Nanobody design against a cold-shock DNA-binding protein

The target is a protein of the cold-shock DNA-binding family.

Target sequence: MATGTVKWFNSTKGFGFIQPDNGGRDVFLHISAVERAGLAAPADGQKVSYEEQSGRDGRTSAEQLAYE

Starting nanobody, numbered sequentially along the chain: QVQLVESGGGLVQAGGSLRLSCAASGSLSGLVLMGWYRQAPGKQRELVAVILSNGGLWYADSVEGRSTISSDNAKNTVYLQLSSLKPEDTAVYYCNAFLEDLRRPGGYLDYWGQGTQVTVSS

Modelled complex:
């Protein structure tokens, strides 16, 4: 479980980025993760919790999104 | 100014593989990501795979496990390796570069290639 703030989200492009609370690289957020969580598209500045998926080949997107 | 040239498309049998290439020229200052989109006849363009400027990767569910995006920074080239191809992968594949517009705070720039056709026969 990680927390952060939506840096920006562009609904037309279908993606945006989360700035992690504890620092580190911005996390890619695709609209499919928003849809899977049953949420409306986030506004810039929305506080969120998420799981970062990562692996040896570098999948670094947010999943299991929730708004705080 | 960024120019993108795709190559590597073609006709392939179901189950086959292709490697798509996207050569970028011009200034990539402000680069956020490079990505591959595709558009099948009668459908909206969809994002397939992304490589972020920080090295992070993302793949659409439809190609998960069957694709690999990579880059050769020395050549400003991004690759999309597609394997286990299915007829539903038939589309024009477009390379995209998404940049911050360093002259306009909060602005963005999109550059697109002309597309390369991938046709997967059953």
């Amino acid at each position: 479980m990680a927390t952060g703030t939506v840096k920006w989200f562009n609904s037309t492009k279908g993606f945006g980025f989360i700035q992690p609370d504890n620092g580190g690289r911005d996390v890619f957020l695709h609209i499919s993760a928003v849809e899977r969580a049953g949420l409306a598209a986030p506004a810039d500045g929305q506080k969120v919790s998420y799981e970062e998926q990562s692996g040896r080949d570098g999948r670094t997107s947010a999943e299991q999104l929730a708004y705080e | 100014q960024v120019q993108l040239v795709e190559s590597g498309g073609g006709l392939v049998q179901a189950g086959g593989s292709l490697r798509l290439s996207c050569a970028a020229s011009g200034s990539l200052s402000g680069l956020v990501l490079m990505g591959w989109y595709r558009q099948a006849p009668g459908k909206q363009r969809e994002l397939v795979a992304v490589i972020l400027s920080n090295g992070g990767l993302w793949y659409a569910d439809s190609v998960e496990g069957r694709s690999t995006i990579s880059s050769d920074n020395a050549k400003n080239t991004v690759y999309l390796q597609l394997s286990s191809l299915k007829p539903e992968d038939t589309a024009v594949y477009y390379c995209n570069a998404f940049l911050e517009d360093l002259r306009r705070p909060g602005g963005y720039l999109d550059y697109w290639g002309q597309g390369t056709q991938v046709t997967v026969s059953s």

All structures and binding outcomes described here are computed predictions rather than measurements.

1. The first candidate makes the replacements Leu57→His/Phe98→Trp in the binder. Leu57, in CDR2, grazes target Asp57, Gly58 and Thr60, while Phe98, in CDR3, rests against target Trp8, Lys13 and Phe15. With this pair, predicted binding weakens, and the starting sequence remains the working design. No reliable pose emerges. Tryptophan may be too bulky here, but the histidine could also be responsible.

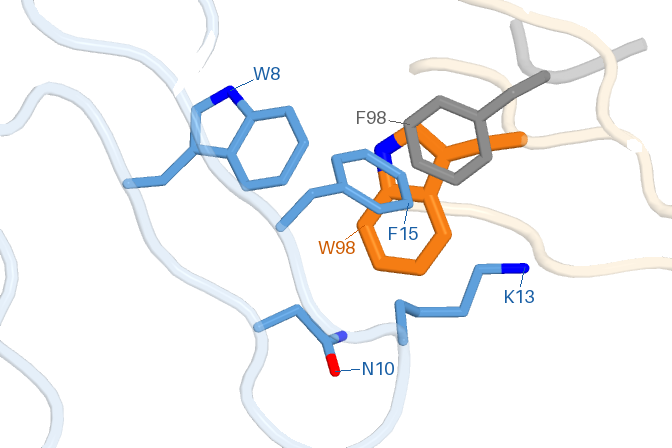
Phe98→Trp, with the old side chain in gray, the new one in orange, and target Trp8, Asn10, Lys13 and Phe15 in blue. Here and below, any dashes link polar atoms that lie close in one sampled model; a bond that most other predictions lack is treated as absent in the text.

2. Trp58→Phe shrinks a CDR2 ring that lies against target Phe28 and His30. Introducing it leaves predicted affinity about the same, and it is not adopted. Phenylalanine keeps both partners and adds target Ser61, while binder Tyr59 settles against target Arg59. A single ring appears sufficient to cover this patch.

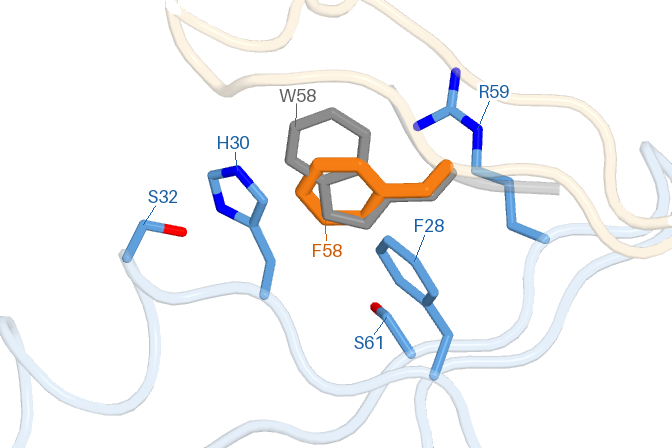
Trp58→Phe beside target Phe28, His30, Arg59 and Ser61.

3. Tyr108→Phe removes the hydroxyl from a CDR3 residue that both packs against and hydrogen-bonds to target Trp8. The change seems to help predicted binding greatly, and this candidate becomes the working design. The ring stays on Trp8 without the hydrogen bond, and target Lys13 gains a hydrogen bond from binder Tyr37 and packing from binder Asp110. The ring contact is probably what matters, since a hydrogen bond does not always repay the cost of taking a hydroxyl out of water.

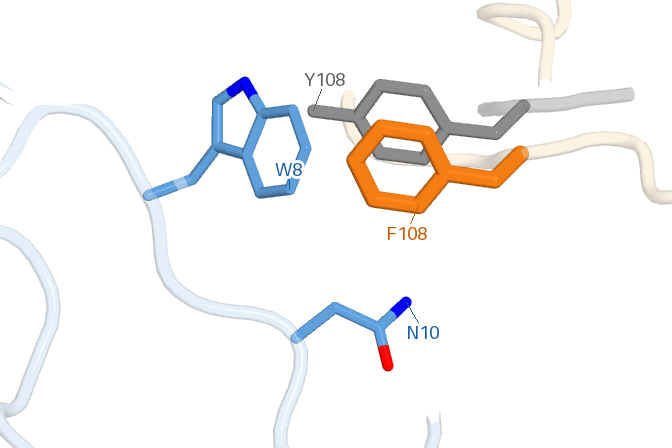
Tyr108→Phe beside target Trp8 and Asn10.

4. Gly56→Arg puts a long, positive side chain in CDR2, where glycine only brushes target Gly58 and Thr60. Following this replacement, the complex shows impaired predicted binding, so glycine stays. The arginine hydrogen-bonds to target Ser54 and the backbone of target Gly58 and Arg59, and packs against Gly58 and Thr60. However, it sits near target Arg25, which loses its backbone hydrogen bond with binder Asn54. Uncompensated repulsion may outweigh the added contacts.

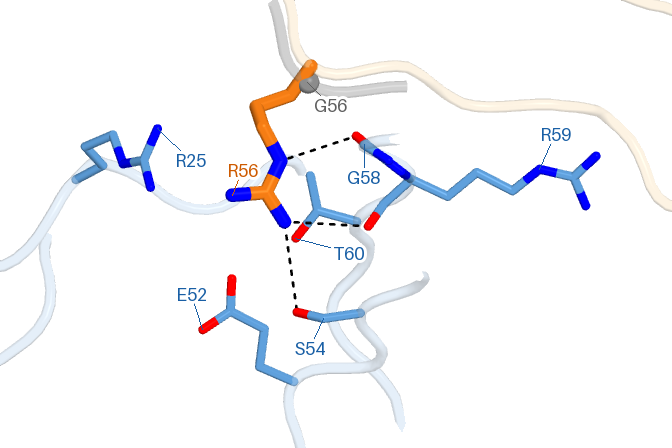
Gly56→Arg among target Arg25, Ser54, Gly58, Arg59 and Thr60.

5. Gly56→Arg/Trp58→Phe combines two CDR2 replacements, at the glycine near target Gly58 and Thr60 and the tryptophan on target Phe28 and His30. With both, predicted binding weakens sharply, and the pair is dropped. The binder cannot be placed with confidence, so contacts offer no explanation. Because arginine alone costs less, the effect of the smaller ring seems to depend on its surroundings.

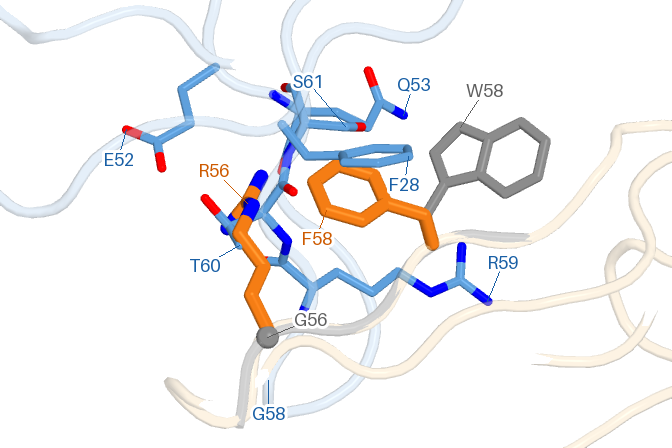
Gly56→Arg/Trp58→Phe laid onto the earlier design's pose, near target Phe28, Gly58, Thr60 and Ser61.

6. Leu52→Ile/Phe98→Asn alters a CDR2 leucine lying on target Phe17 and Phe28, and the CDR3 ring that meets target Trp8, Lys13 and Phe15. Introducing the pair greatly decreases predicted affinity, and neither is kept. There is no dependable pose. A small polar amide is probably a poor substitute for a ring among aromatic partners, although the different branching of isoleucine may also contribute.

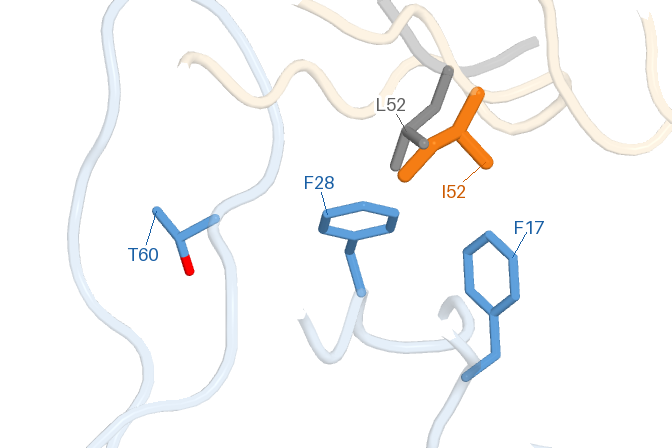
Leu52→Ile beside target Phe17, Phe28 and Thr60.

7. Tyr59→Arg replaces a CDR2 ring that leans on the target's Arg59. The change seems to hurt predicted binding, and tyrosine is retained. The new arginine only skims target Arg56. Binder Leu57 gains packing against target Asp57 but loses its backbone hydrogen bond to target Gly58, and binder Glu64 loses its salt bridge to target Arg59. An extra positive charge plausibly unsettles the fit against this arginine-bearing stretch.

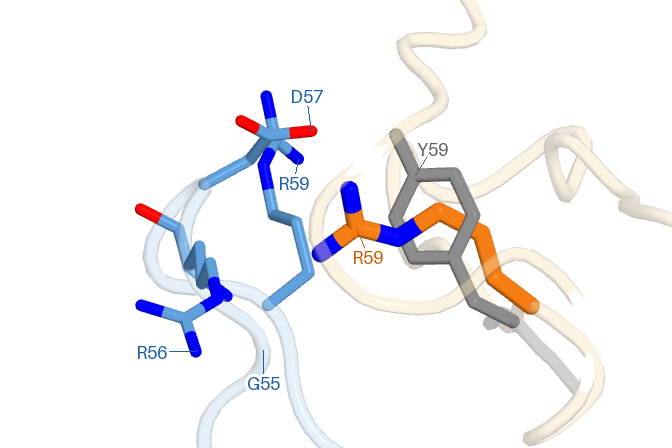
Binder Tyr59→Arg beside target Gly55, Arg56, Asp57 and Arg59.

8. Gly55→Ser/Gly56→Ser adds small polar side chains to CDR2. Both glycines lightly touch target Gly58, and the second also reaches target Thr60. Following these replacements, the complex shows weaker computed binding, and the working design stands. Ser55 finds no lasting partner and Ser56 makes only the same faint contacts, though binder Asn96 gains a hydrogen bond to target Lys13. The contacts do not explain the loss; the turn may need a backbone shape that glycine adopts more easily.

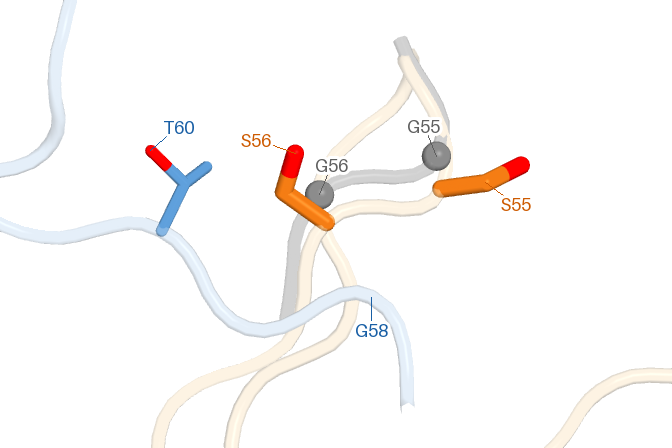
Gly55→Ser/Gly56→Ser beside target Gly58 and Thr60.

9. Gly56→His/Asp110→Ser changes the glycine near target Gly58 and Thr60, along with a CDR3 aspartate that packs against target Lys13 and forms a salt bridge with it. With these replacements, predicted binding weakens greatly, and both are discarded. The pose is uncertain. Serine cannot balance the lysine's charge, which is a likely cost, but the effect of histidine cannot be separated from it.

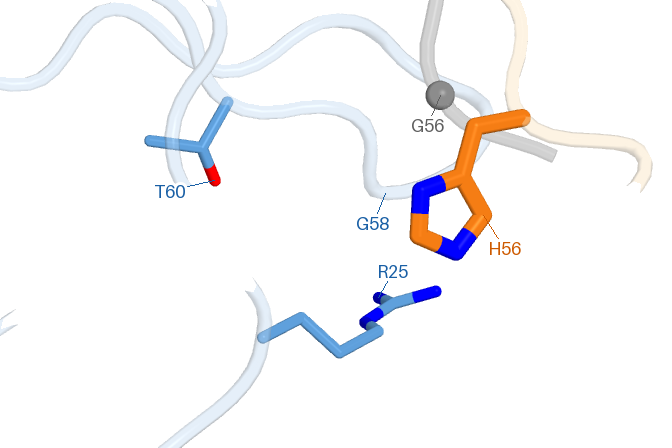
Gly56→His beside target Arg25, Gly58 and Thr60.

10. Leu57→Phe/Phe98→Asp adds a ring in CDR2 and removes one in CDR3. Leu57 touches target Gly58 and pairs with it backbone to backbone, while Phe98 meets target Trp8, Lys13 and Phe15. Introducing both lowers expected affinity steeply, and the candidate is set aside. No trustworthy pose results. Burying a carboxylate against aromatic rings should be costly, though the larger residue at 57 may also interfere.

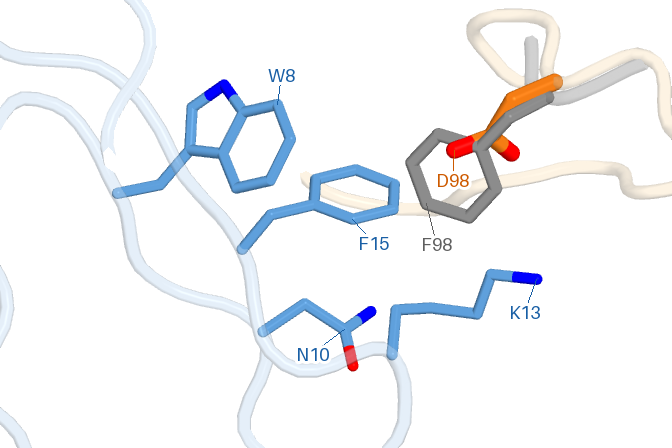
Phe98→Asp laid onto the earlier design's pose, near target Trp8, Asn10, Lys13 and Phe15.

11. Phe98→Val changes only the ring that sits against target Trp8, Lys13 and Phe15. The change seems to hurt predicted binding severely, so phenylalanine stays. Although there is no reliable pose to inspect, this candidate isolates position 98. Hydrophobic character alone appears insufficient, probably because a short, branched valine cannot span the surface that a flat phenyl ring covers.

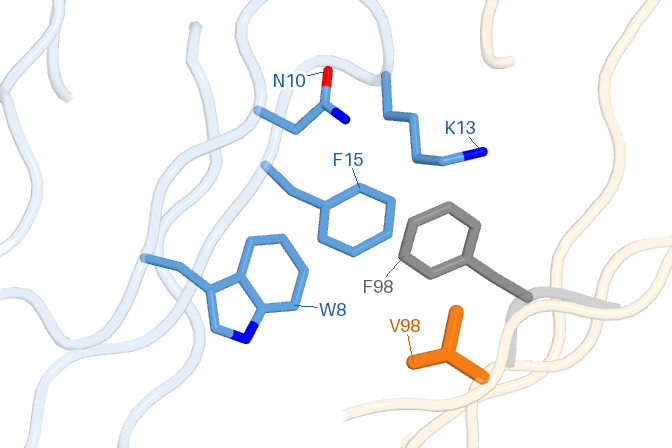
Phe98→Val beside target Trp8, Asn10, Lys13 and Phe15.

12. Val32→Leu/Trp58→Asn enlarges a CDR1 residue touching target Phe17 and removes the CDR2 ring on target Phe28 and His30. Following the pair, the complex shows greatly impaired predicted binding, and neither is carried forward. The binder's placement is unresolved. Asparagine may leave Phe28 and His30 poorly covered, leucine may crowd Phe17, or both may happen.

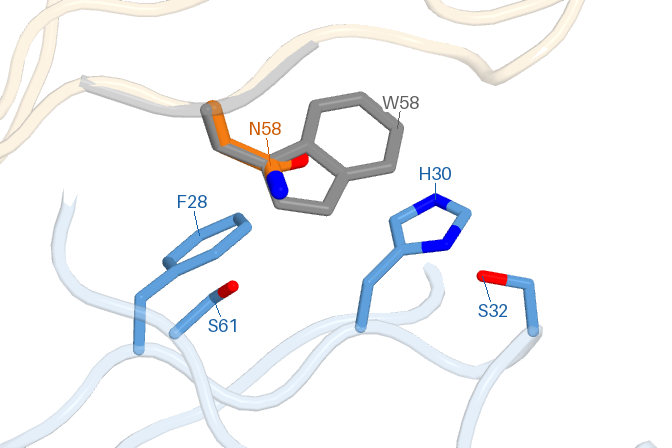
Trp58→Asn laid onto the earlier design's pose, near target Phe28, His30, Ser32 and Ser61.

13. Val50→Ile/Phe108→Tyr lengthens a CDR2 side chain on target Phe28 and restores the hydroxyl to the ring on target Trp8. With these two, modelled binding falls sharply, and the working design is unchanged. No convincing pose is found. The result agrees with the preference for phenylalanine in candidate 3, so it says little about isoleucine on its own.

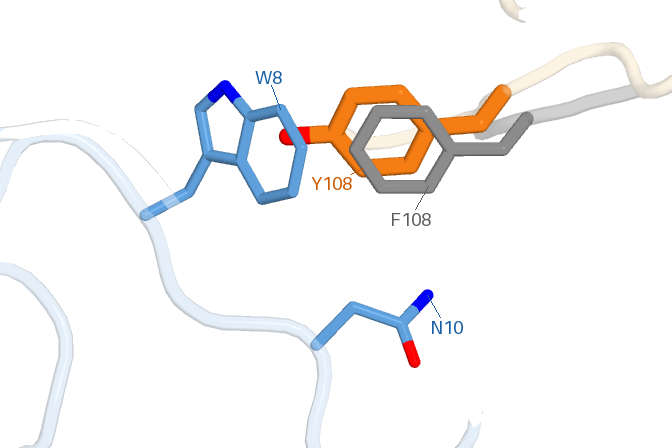
Phe108→Tyr beside target Trp8 and Asn10.

14. Asn54→Asp/Gly56→Arg places opposite charges in CDR2. Asn54 has a backbone hydrogen bond with target Arg25, and Gly56 grazes target Gly58 and Thr60. Introducing the pair increases predicted affinity, and both join Phe108 in the working design. Asp54 forms a salt bridge with Arg25. The new arginine, still near that like charge, packs against target Arg25 and Thr60 and hydrogen-bonds to the backbone of target Asp26. Comparison with candidate 4 suggests that the aspartate offsets the repulsion, although aspartate alone is untested.

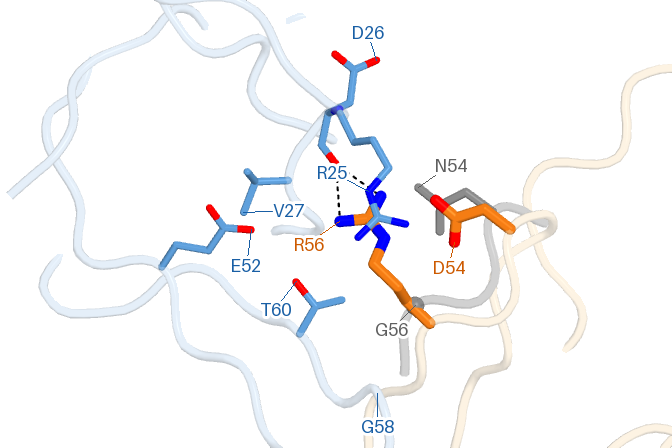
Asn54→Asp/Gly56→Arg among target Arg25, Asp26, Gly58 and Thr60.

15. Leu52→Phe/Phe108→Leu exchanges residue types between the CDR2 site on target Phe17 and Phe28 and the CDR3 site on target Trp8. The exchange seems to hurt predicted binding badly and is not kept. Phe52 retains the leucine's partners, but Leu108 has no stable contact, and binder Leu57 loses its backbone bond to target Gly58 and its packing against target Arg59. Uncovering Trp8 is a likely cost, and extra bulk at 52 may also displace CDR2.

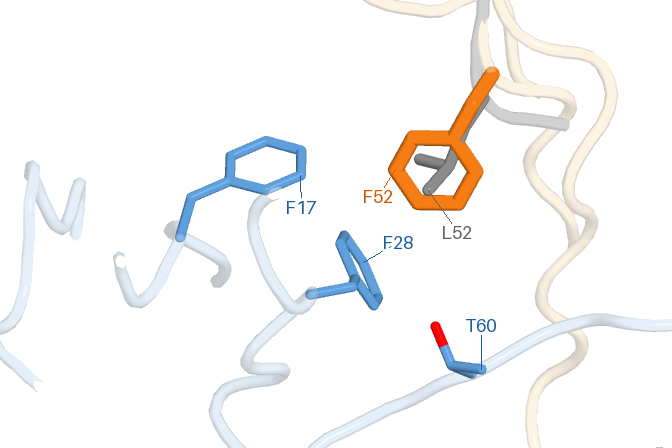
Leu52→Phe beside target Phe17, Phe28 and Thr60.

16. Arg56→Gly/Phe108→Glu removes the binder arginine that meets target Arg25, Asp26 and Thr60, and puts an acid in place of the ring on target Trp8. Following both, the complex shows much poorer predicted binding, and the candidate is dropped. Gly56 merely brushes Thr60, while Glu108 leaves Trp8 and only grazes target Asn10. Binder Leu57 again loses its hold on target Gly58 and Arg59. Lost packing at both replaced sites probably contributes.

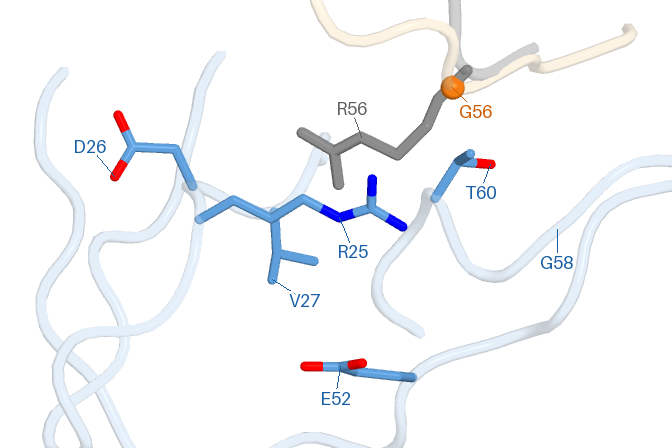
Binder Arg56→Gly among target Arg25, Asp26, Gly58 and Thr60.

17. Trp58→Phe/Asp101→Asn shrinks the ring on target Phe28 and His30 and neutralizes a CDR3 residue with no persistent target contact. With this pair, predicted binding improves, and both enter the working design. Phe58 keeps those partners and adds target Ser61, while Asn101 still has none. In the binder framework, Leu47 now meets His30, and Tyr37 packs against target Lys13 and shifts its hydrogen bond to that residue's backbone. The smaller ring may let the framework approach, but it brings no gain in candidates 2 and 5, so the altered CDR2 or the removed charge may matter too.

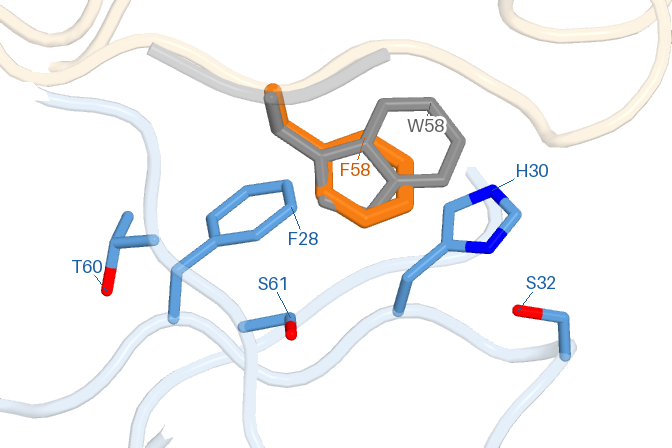
Trp58→Phe among target Phe28, His30, Ser32, Thr60 and Ser61.

18. Leu33→Val/Phe98→Asp shortens a CDR1 residue on target Phe15 and replaces the ring against target Trp8, Lys13 and Phe15. Introducing them greatly decreases predicted affinity, and neither is retained. Val33 still touches Phe15. Asp98 forms a salt bridge with Lys13 but gives up the ring's packing, and binder Tyr37 loses its bond to the Lys13 backbone. A new charge pair apparently cannot replace the aromatic contact, though the shorter valine may share the cost.

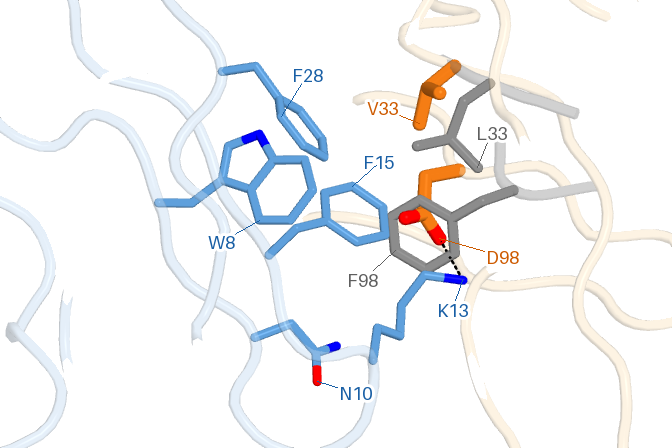
Leu33→Val/Phe98→Asp among target Trp8, Lys13, Phe15 and Phe28.

19. Val50→Asp/Asp110→Gln adds a charge where valine rests on target Phe28 and removes the one paired with target Lys13. Following these replacements, the complex shows severely impaired predicted binding, and the working design stands. No pose is reliable enough to interpret. An acid against a phenyl ring and the loss of a salt bridge are both plausible causes.

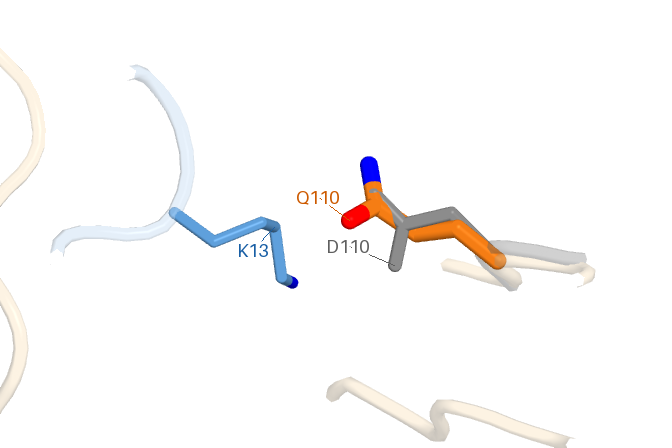
Asp110→Gln laid onto the earlier design's pose, near target Lys13.

The best design overall is candidate 17, which carries Asn54→Asp/Gly56→Arg/Trp58→Phe/Asp101→Asn/Tyr108→Phe. Its interface is confidently modelled, and it is predicted to bind far better than the starting nanobody.

Its sequence is: QVQLVESGGGLVQAGGSLRLSCAASGSLSGLVLMGWYRQAPGKQRELVAVILSDGRLFYADSVEGRSTISSDNAKNTVYLQLSSLKPEDTAVYYCNAFLENLRRPGGFLDYWGQGTQVTVSS

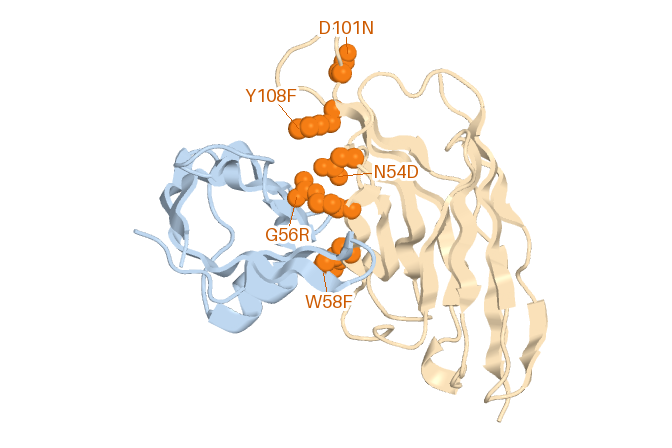
The whole final complex, with the target in pale blue, the binder in pale orange, and side chains that differ from the start as orange spheres.

The predictions favor a binder that covers the target's aromatic residues with well-fitted nonpolar side chains. The clearest preferences are phenylalanine at binder position 98, against target Trp8, Lys13 and Phe15, and phenylalanine rather than tyrosine at 108, against Trp8. Binder Val32, Leu33, Val50 and Leu52 cover target Phe15, Phe17 and Phe28, and an aromatic ring at 58 covers target Phe28 and His30. The aliphatic positions are changed only alongside others, so their ideal sizes are less certain.

Around this core, the predictions favor acids facing the target's positive charges: binder Asp54 with target Arg25, Asp61 with target Arg36, Glu64 with target Arg59, and Asp110 with target Lys13. Arginine at binder position 56 is favored only in the company of Asp54. The best design also keeps binder Tyr59 against target Arg59, and the backbone of binder Leu57 paired with target Gly58 and Thr60.

The predictions disfavor small or polar replacements for the binder's contact rings, charges within the nonpolar core, and unbalanced positive charge near the target's arginines. An added hydrogen bond or salt bridge is not expected to repay lost aromatic packing.